Interviewer: The target is a STAS/SEC14 domain-containing protein from Bacillota: MEIKDLHGKYFLKVDLERNLVYEKPIGYWTSEDVKRLHNDYVEKIVPLFNGEEWAKLCDLSAYKVSMITEDIQDHVEWGWKNAFTTAATVLDKYDNYRSVIELQMKIAAKDKSFKQEFFYKIENAEKWLKTQGF

The starting antibody Fv, numbered sequentially along each chain, is: VH: QVQLQQSGTELVMPGASVKMSCKASGYTFTDRLIHWVKQRPGQGLEWIGSILMSDGIASHNEKFKGKATLTVDESSSTAYMQLSSLTSEDSAVYFCSRWLKKRSGFGYWGQGTSVTVSS VL: DIVLTQSPAILSVSPGERVSFSCRASQNIISSLHWYQQRTNESPRLIIKYASKLLSGIPSRFSGSGSGTDFTLSINSVESEDIADYYCQQGLMDPSTFGGGTKLELK

Co-folded model of the target and the binder:
Amino acid sequence: MEIKDLHGKYFLKVDLERNLVYEKPIGYWTSEDVKRLHNDYVEKIVPLFNGEEWAKLCDLSAYKVSMITEDIQDHVEWGWKNAFTTAATVLDKYDNYRSVIELQMKIAAKDKSFKQEFFYKIENAEKWLKTQGF
Amino acid sequence: QVQLQQSGTELVMPGASVKMSCKASGYTFTDRLIHWVKQRPGQGLEWIGSILMSDGIASHNEKFKGKATLTVDESSSTAYMQLSSLTSEDSAVYFCSRWLKKRSGFGYWGQGTSVTVSS
Amino acid sequence: DIVLTQSPAILSVSPGERVSFSCRASQNIISSLHWYQQRTNESPRLIIKYASKLLSGIPSRFSGSGSGTDFTLSINSVESEDIADYYCQQGLMDPSTFGGGTKLELK
Repeated sequence: MEIKDLHGKYFLKVDLERNLVYEKPIGYWTSEDVKRLHNDYVEKIVPLFNGEEWAKLCDLSAYKVSMITEDIQDHVEWGWKNAFTTAATVLDKYDNYRSVIELQMKIAAKDKSFKQEFFYKIENAEKWLKTQGF
Repeated sequence: QVQLQQSGTELVMPGASVKMSCKASGYTFTDRLIHWVKQRPGQGLEWIGSILMSDGIASHNEKFKGKATLTVDESSSTAYMQLSSLTSEDSAVYFCSRWLKKRSGFGYWGQGTSVTVSS
Repeated sequence: DIVLTQSPAILSVSPGERVSFSCRASQNIISSLHWYQQRTNESPRLIIKYASKLLSGIPSRFSGSGSGTDFTLSINSVESEDIADYYCQQGLMDPSTFGGGTKLELK
């Protein structure tokens, strides 16, 4: 299943065999972009996982650092309560703000039970997710 | 139909090593974890570790790091566990197991390999 | 490590009685708790996944409930074939951990 944002700010691909969501945010984001993303998860994606653990491969290679940390935190907190327990995040190693983006994602996902790792290549994120049972 | 067939009973001396096997069949082998679980007589279950069958990447319970070594032979669909420096505390039944589906509990179990460490 | 505390250690019941098994987690594990039955000289058998989802082929007299830290397995009318050890297990955090078990026996 694929979902494309009406405003062009993200692409989602759901793999139901793996309970895995590929998420690709694009460009600069506002709180409204996070709201649309969140609504897609609430209404279209998370019900398909039937309350079982699920993971994201979050491809931030086209994402630009944005002032949405609190919105991301709210989304991740809701996700954890709905069995979102694992995220592999891909950064652009040539983005001068990659460390700031990494910190933003770490702050947003501060629950000890939530597993998060950071990568520069999608194939390494995929491999790590497989070792986590995704 | 998924099946996990384990190697037979081992009687070994203290200080020795033992290597047991878990042969998987009835499913596509790649991208699946094989887990290992210890059960001492009259005691509960302990997770030892897991191994990704496609490329041999292993994770261990810290308690068993240095005690248990996990390997795989992809061509034969077989996972292996070696226990080293055996003591009486290692006398147990050792199960291999696989999740039912993506992180859905251990739905498939081998029959167990009994290890007895005698003095 | 997440500690799962099962109580009681032993349940002695008569056939047809309702019985409940308790499992308490040392921290919030959402509903990522699984229940196993193990008969003497057998491998463990997964009977309930994600706290409340009964596996195919498991009798409907078995049920599970709970979320967060407190979980319950119930058998609404015990049969002789239910005599076994019962374990809870969490796989949310590494290392995966099991409870100490509860032995079900007949009076």

Designer: All structures and binding outcomes here are computed predictions, not measurements.

Interviewer: Might light-chain p.Leu92Ser be expected to bind more poorly?

Designer: No, predicted binding is similar. This CDR-L3 residue trades packing against target Thr85 for a backbone hydrogen bond to target Lys115. That bond and new contacts nearby may offset the loss. The starting antibody remains the working design.

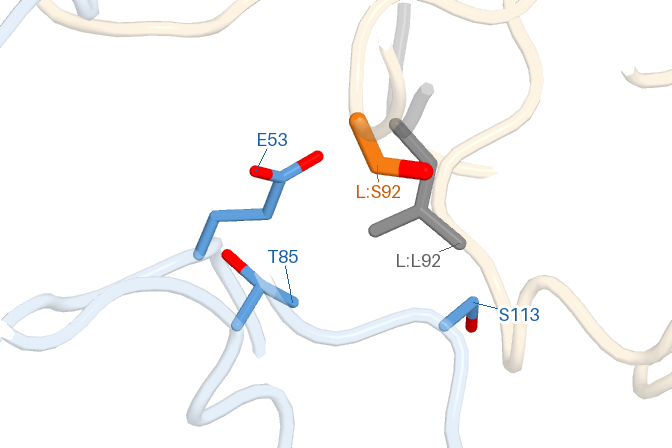
Light-chain p.Leu92Ser, old side chain gray and new orange, with target Glu53, Thr85 and Ser113 in blue. Each close-up shows one of several predicted models, with close polar atoms joined by dashes; only those that persist from model to model count as bonds in the text.

Interviewer: Rank heavy-chain p.Lys102His/light-chain p.Leu92Lys against the working design: which binds more strongly?

Designer: The working design, by prediction. The CDR-H3 histidine adds contact with target Phe134 and a hydrogen bond to target Asn19. The new lysine reaches target Trp80, but light-chain Asn28 and Ile30 lose that ring, which may outweigh the gains.

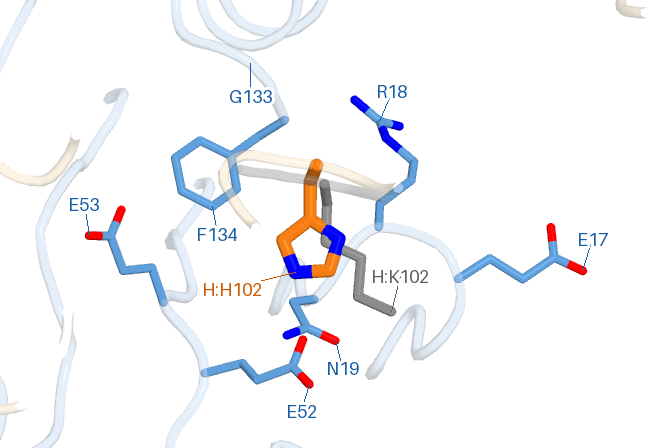
Heavy-chain p.Lys102His with target Arg18, Asn19 and Phe134.

Interviewer: Would swapping to light-chain p.Ile30Lys/p.Ser32Asn improve our hit?

Designer: No, a large setback is predicted. Both CDR-L1 positions keep their target partners, Trp80 and Glu53 respectively, and lysine adds a hydrogen bond to the Trp80 backbone. However, light-chain Asn28 loses its Trp80 contact. This patch may prefer a branched hydrophobe, though the contacts hardly explain so large a drop.

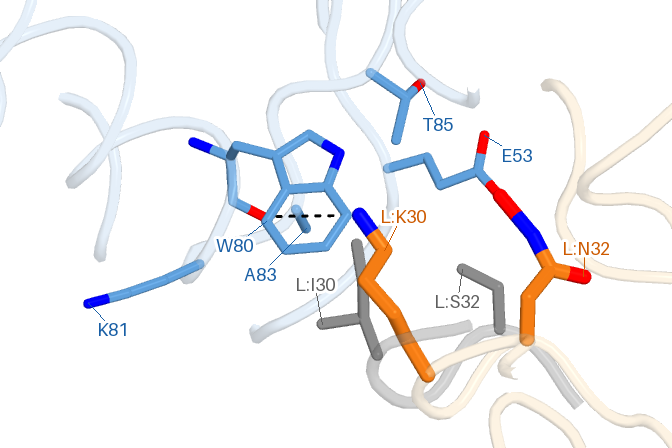
Light-chain p.Ile30Lys/p.Ser32Asn with target Glu53 and Trp80.

Interviewer: Is heavy-chain p.Asp31Tyr deleterious to binding?

Designer: No, it is modelled as neutral and is not kept. This CDR-H1 position still rests against target Lys130 but loses the salt bridge, suggesting that the charge pair is dispensable.

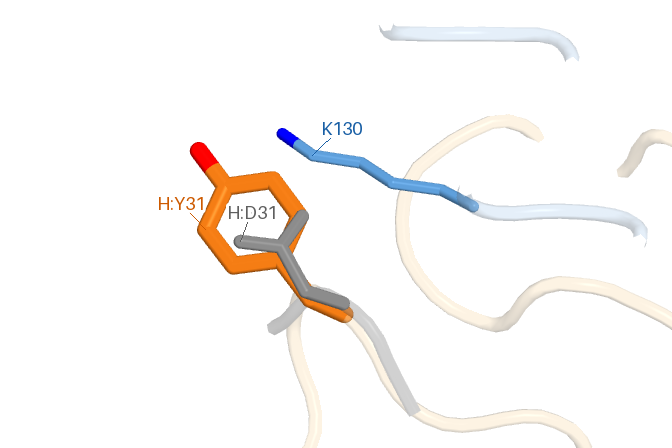
Heavy-chain p.Asp31Tyr with target Lys130.

Interviewer: How does heavy-chain p.Asp31Leu/light-chain p.Tyr50Ile fare?

Designer: Far worse, in the prediction. Leucine lets go of target Lys130. In CDR-L2, isoleucine still touches target Glu52 but loses tyrosine's packing against target Glu53 and the hydrogen bond to its backbone. Light-chain Lys53 also loses its salt bridge to Glu52. Either mutation could contribute.

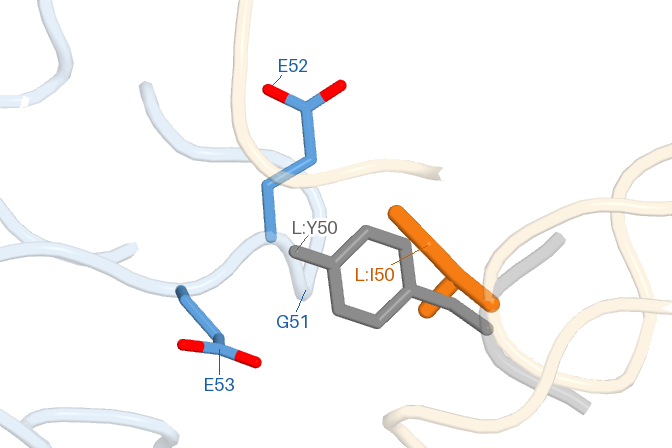
Light-chain p.Tyr50Ile with target Gly51, Glu52 and Glu53.

Interviewer: Quick check on light-chain p.Tyr50Trp: gain, loss, or wash?

Designer: A predicted loss. Tryptophan keeps contact with target Glu52 but not Glu53, and the salt bridge from light-chain Lys53 disappears again. An aromatic ring alone seems insufficient; tyrosine's size and hydroxyl probably both matter.

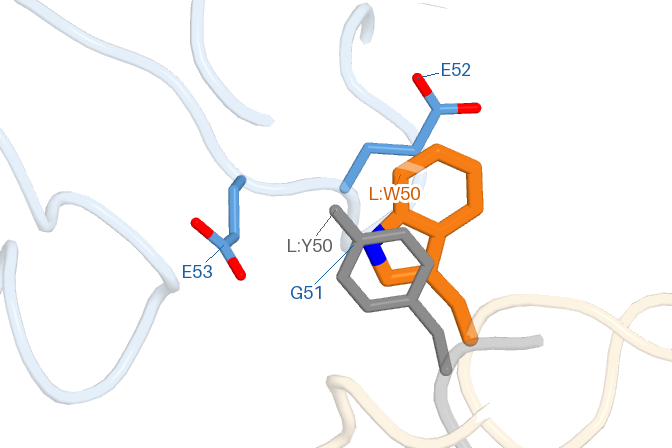
Light-chain p.Tyr50Trp with target Gly51, Glu52 and Glu53.

Interviewer: Might heavy-chain p.Lys102Asp/light-chain p.Tyr50His bind more poorly?

Designer: Yes, poorer binding is expected. Where lysine lies against target Arg18 and Asn19, aspartate meets target Phe134 and approaches target Glu52, which probably repels it. Histidine preserves packing with target Glu52 and Glu53 but not the hydrogen bond to the backbone.

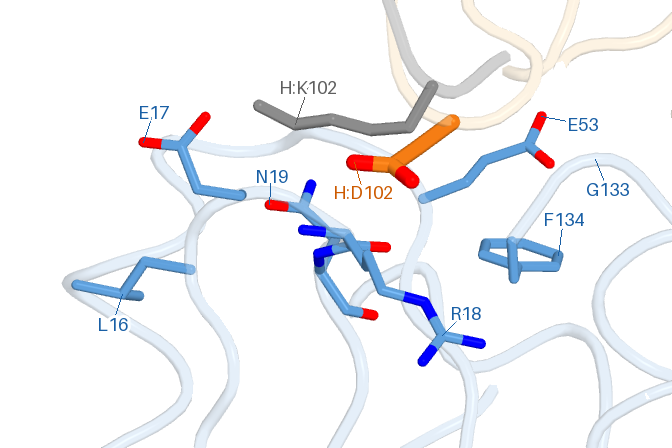
Heavy-chain p.Lys102Asp with target Arg18, Asn19 and Phe134.

Interviewer: Which binds more strongly, heavy-chain p.Leu33Thr/light-chain p.Ile30Tyr or the working design?

Designer: The working design, by a wide predicted margin. Its CDR-H1 leucine covers target Thr131, and its CDR-L1 isoleucine meets target Trp80. The mutant cannot be placed reliably, so disruption of these nonpolar contacts is only a plausible explanation.

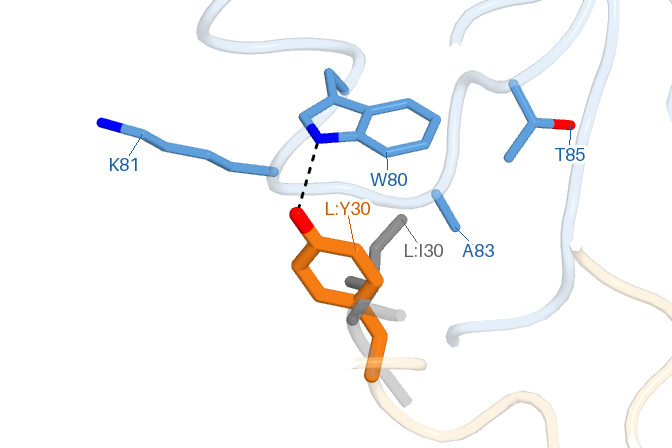
Light-chain p.Ile30Tyr with target Trp80, Lys81 and Ala83.

Interviewer: Would switching to heavy-chain p.Arg103Lys improve our hit?

Designer: Yes, an improvement is predicted, and this becomes the working design. In CDR-H3, lysine keeps the salt bridge to target Glu53 and packing with target Phe134, while giving up contacts with target Gln132 and Gly133. Neighbouring heavy-chain Lys102 gains hydrogen bonds to target Asn19 and the backbone of target Leu16. The smaller cation may let the loop settle better.

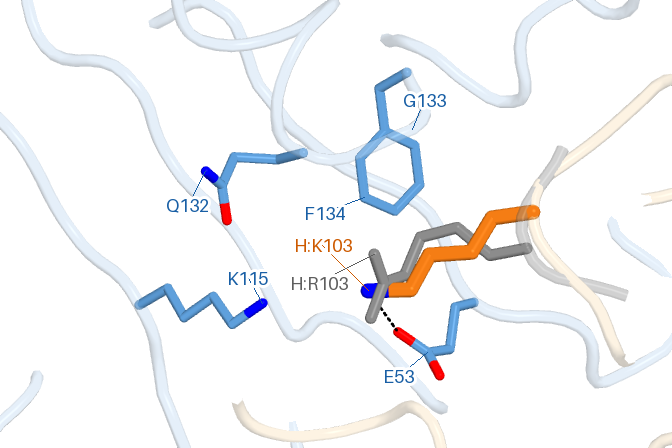
Heavy-chain p.Arg103Lys with target Glu53, Gln132, Gly133 and Phe134.

Interviewer: Is heavy-chain p.Lys102Trp/p.Lys103Asn deleterious?

Designer: Yes, severely so in the prediction. It removes the lysines that engage target Asn19 and Glu53, and no dependable binding arrangement emerges. Losing both positive charges near acidic residues may be responsible, as may tryptophan's bulk.

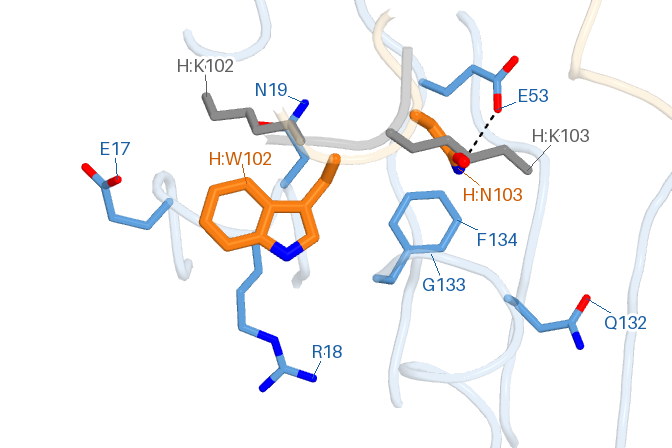
Heavy-chain p.Lys102Trp/p.Lys103Asn with target Glu17, Asn19 and Glu53.

Interviewer: Briefly, how does light-chain p.Ser32Lys compare with the working design?

Designer: It is expected to fare far worse. Serine hydrogen-bonds to target Glu53, so lysine might seem a natural partner, yet the mutant's placement is uncertain. Perhaps a long side chain does not fit, whatever its charge.

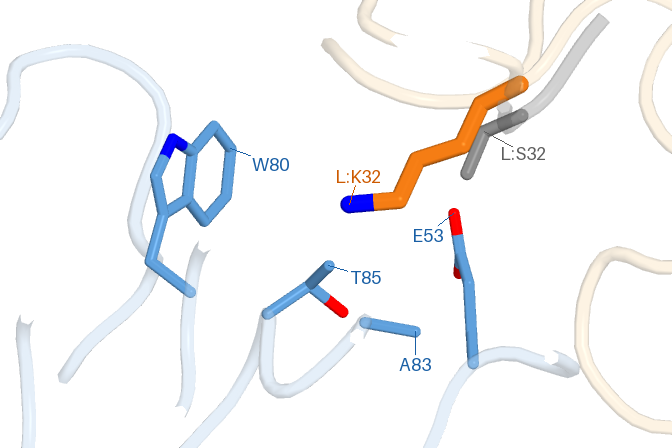
Light-chain p.Ser32Lys with target Glu53, Trp80 and Thr85.

Interviewer: Light-chain p.Asp94Trp: gain, loss, or wash?

Designer: A computed loss. In the working design, this CDR-L3 aspartate forms a salt bridge with target Lys115. Tryptophan instead leans on target Gln132 and hydrogen-bonds to it, apparently a poor exchange for the charge pair.

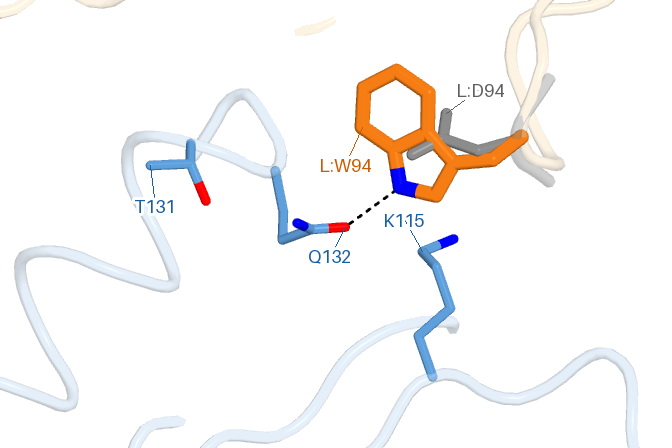
Light-chain p.Asp94Trp with target Lys115 and Gln132.

Interviewer: Should we expect poorer binding from heavy-chain p.Asp31Glu/light-chain p.Asn28Asp?

Designer: No, similar binding is predicted, and the working design stays. Glutamate preserves the salt bridge to target Lys130. In CDR-L1, aspartate only grazes target Trp80 and Ser113, giving up asparagine's packing against the ring at little apparent cost.

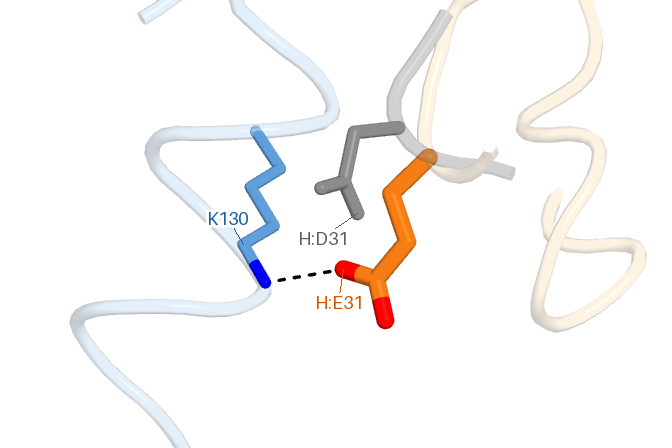
Heavy-chain p.Asp31Glu with target Lys130.

Interviewer: Rank light-chain p.Tyr50Ser against the working design.

Designer: The working design is predicted to bind far more strongly. Serine scarcely reaches target Glu52 and loses target Glu53, while light-chain Lys53 loses its salt bridge. New salt bridges from CDR-H3 apparently cannot make up for the missing tyrosine.

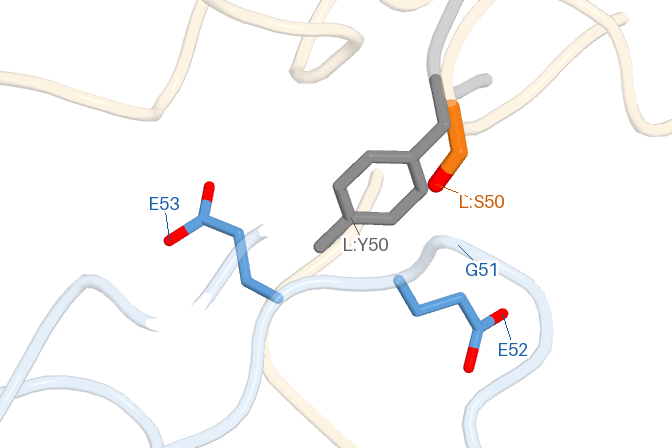
Light-chain p.Tyr50Ser with target Gly51, Glu52 and Glu53.

Interviewer: Would adopting light-chain p.Leu92Trp improve our hit?

Designer: No, it is modelled as a major setback. Tryptophan keeps contact with target Thr85 and adds target Glu53 and Trp80. But light-chain Ile30 loses Trp80, and light-chain Gln27 loses its hydrogen bond to target Ser113. As with lysine here, a longer side chain may displace its neighbours.

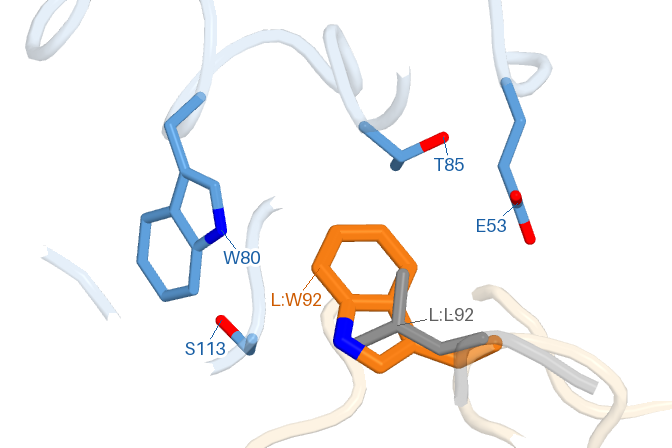
Light-chain p.Leu92Trp with target Glu53, Trp80 and Thr85.

Interviewer: Is heavy-chain p.Asp55Glu/p.Trp99Glu deleterious?

Designer: No, it is predicted to be advantageous and becomes the working design. In CDR-H2, aspartate only brushes target Lys127, whereas the longer glutamate lies against it and forms a salt bridge. In CDR-H3, Glu99 loses tryptophan's contacts with target Gln132 and Gly133, and heavy-chain Lys103 loses its salt bridge to target Glu53. The new charge pair may drive the gain, but neither mutation appears alone.

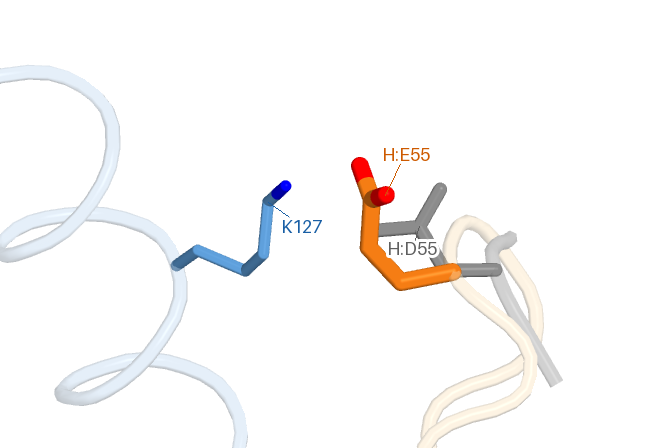
Heavy-chain p.Asp55Glu with target Lys127.

Interviewer: Which design is best overall?

Designer: Heavy-chain p.Asp55Glu/p.Trp99Glu/p.Arg103Lys, with a confidently modelled interface and far better predicted binding than the start: VH: QVQLQQSGTELVMPGASVKMSCKASGYTFTDRLIHWVKQRPGQGLEWIGSILMSEGIASHNEKFKGKATLTVDESSSTAYMQLSSLTSEDSAVYFCSRELKKKSGFGYWGQGTSVTVSS VL: DIVLTQSPAILSVSPGERVSFSCRASQNIISSLHWYQQRTNESPRLIIKYASKLLSGIPSRFSGSGSGTDFTLSINSVESEDIADYYCQQGLMDPSTFGGGTKLELK

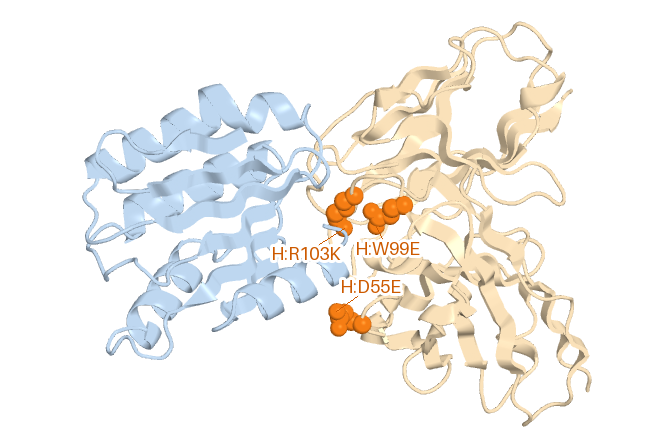
The final complex, target pale blue and antibody pale orange, with the mutated side chains as orange spheres.

Interviewer: What does this target want from a binder?

Designer: On the light chain, the predictions favor Tyr50 against target Glu52 and Glu53, with Lys49 and Lys53 supplying positive charge. They also favor light-chain Ile30 on target Trp80, small Ser32 beside target Glu53, and aspartate over tryptophan at light-chain 94.

On the heavy chain, they favor lysines at 102 and 103, facing target Asn19 and Glu53, and Glu55 reaching target Lys127, at least alongside heavy-chain Glu99. Nonpolar heavy-chain Leu33, Leu52 and Ile57 cover the helix around target Thr131, while heavy-chain 31 tolerates tyrosine or glutamate.

They argue against replacing light-chain Tyr50, putting long or bulky side chains at light-chain 32 or 92, or removing the positive charges at heavy-chain 102 and 103.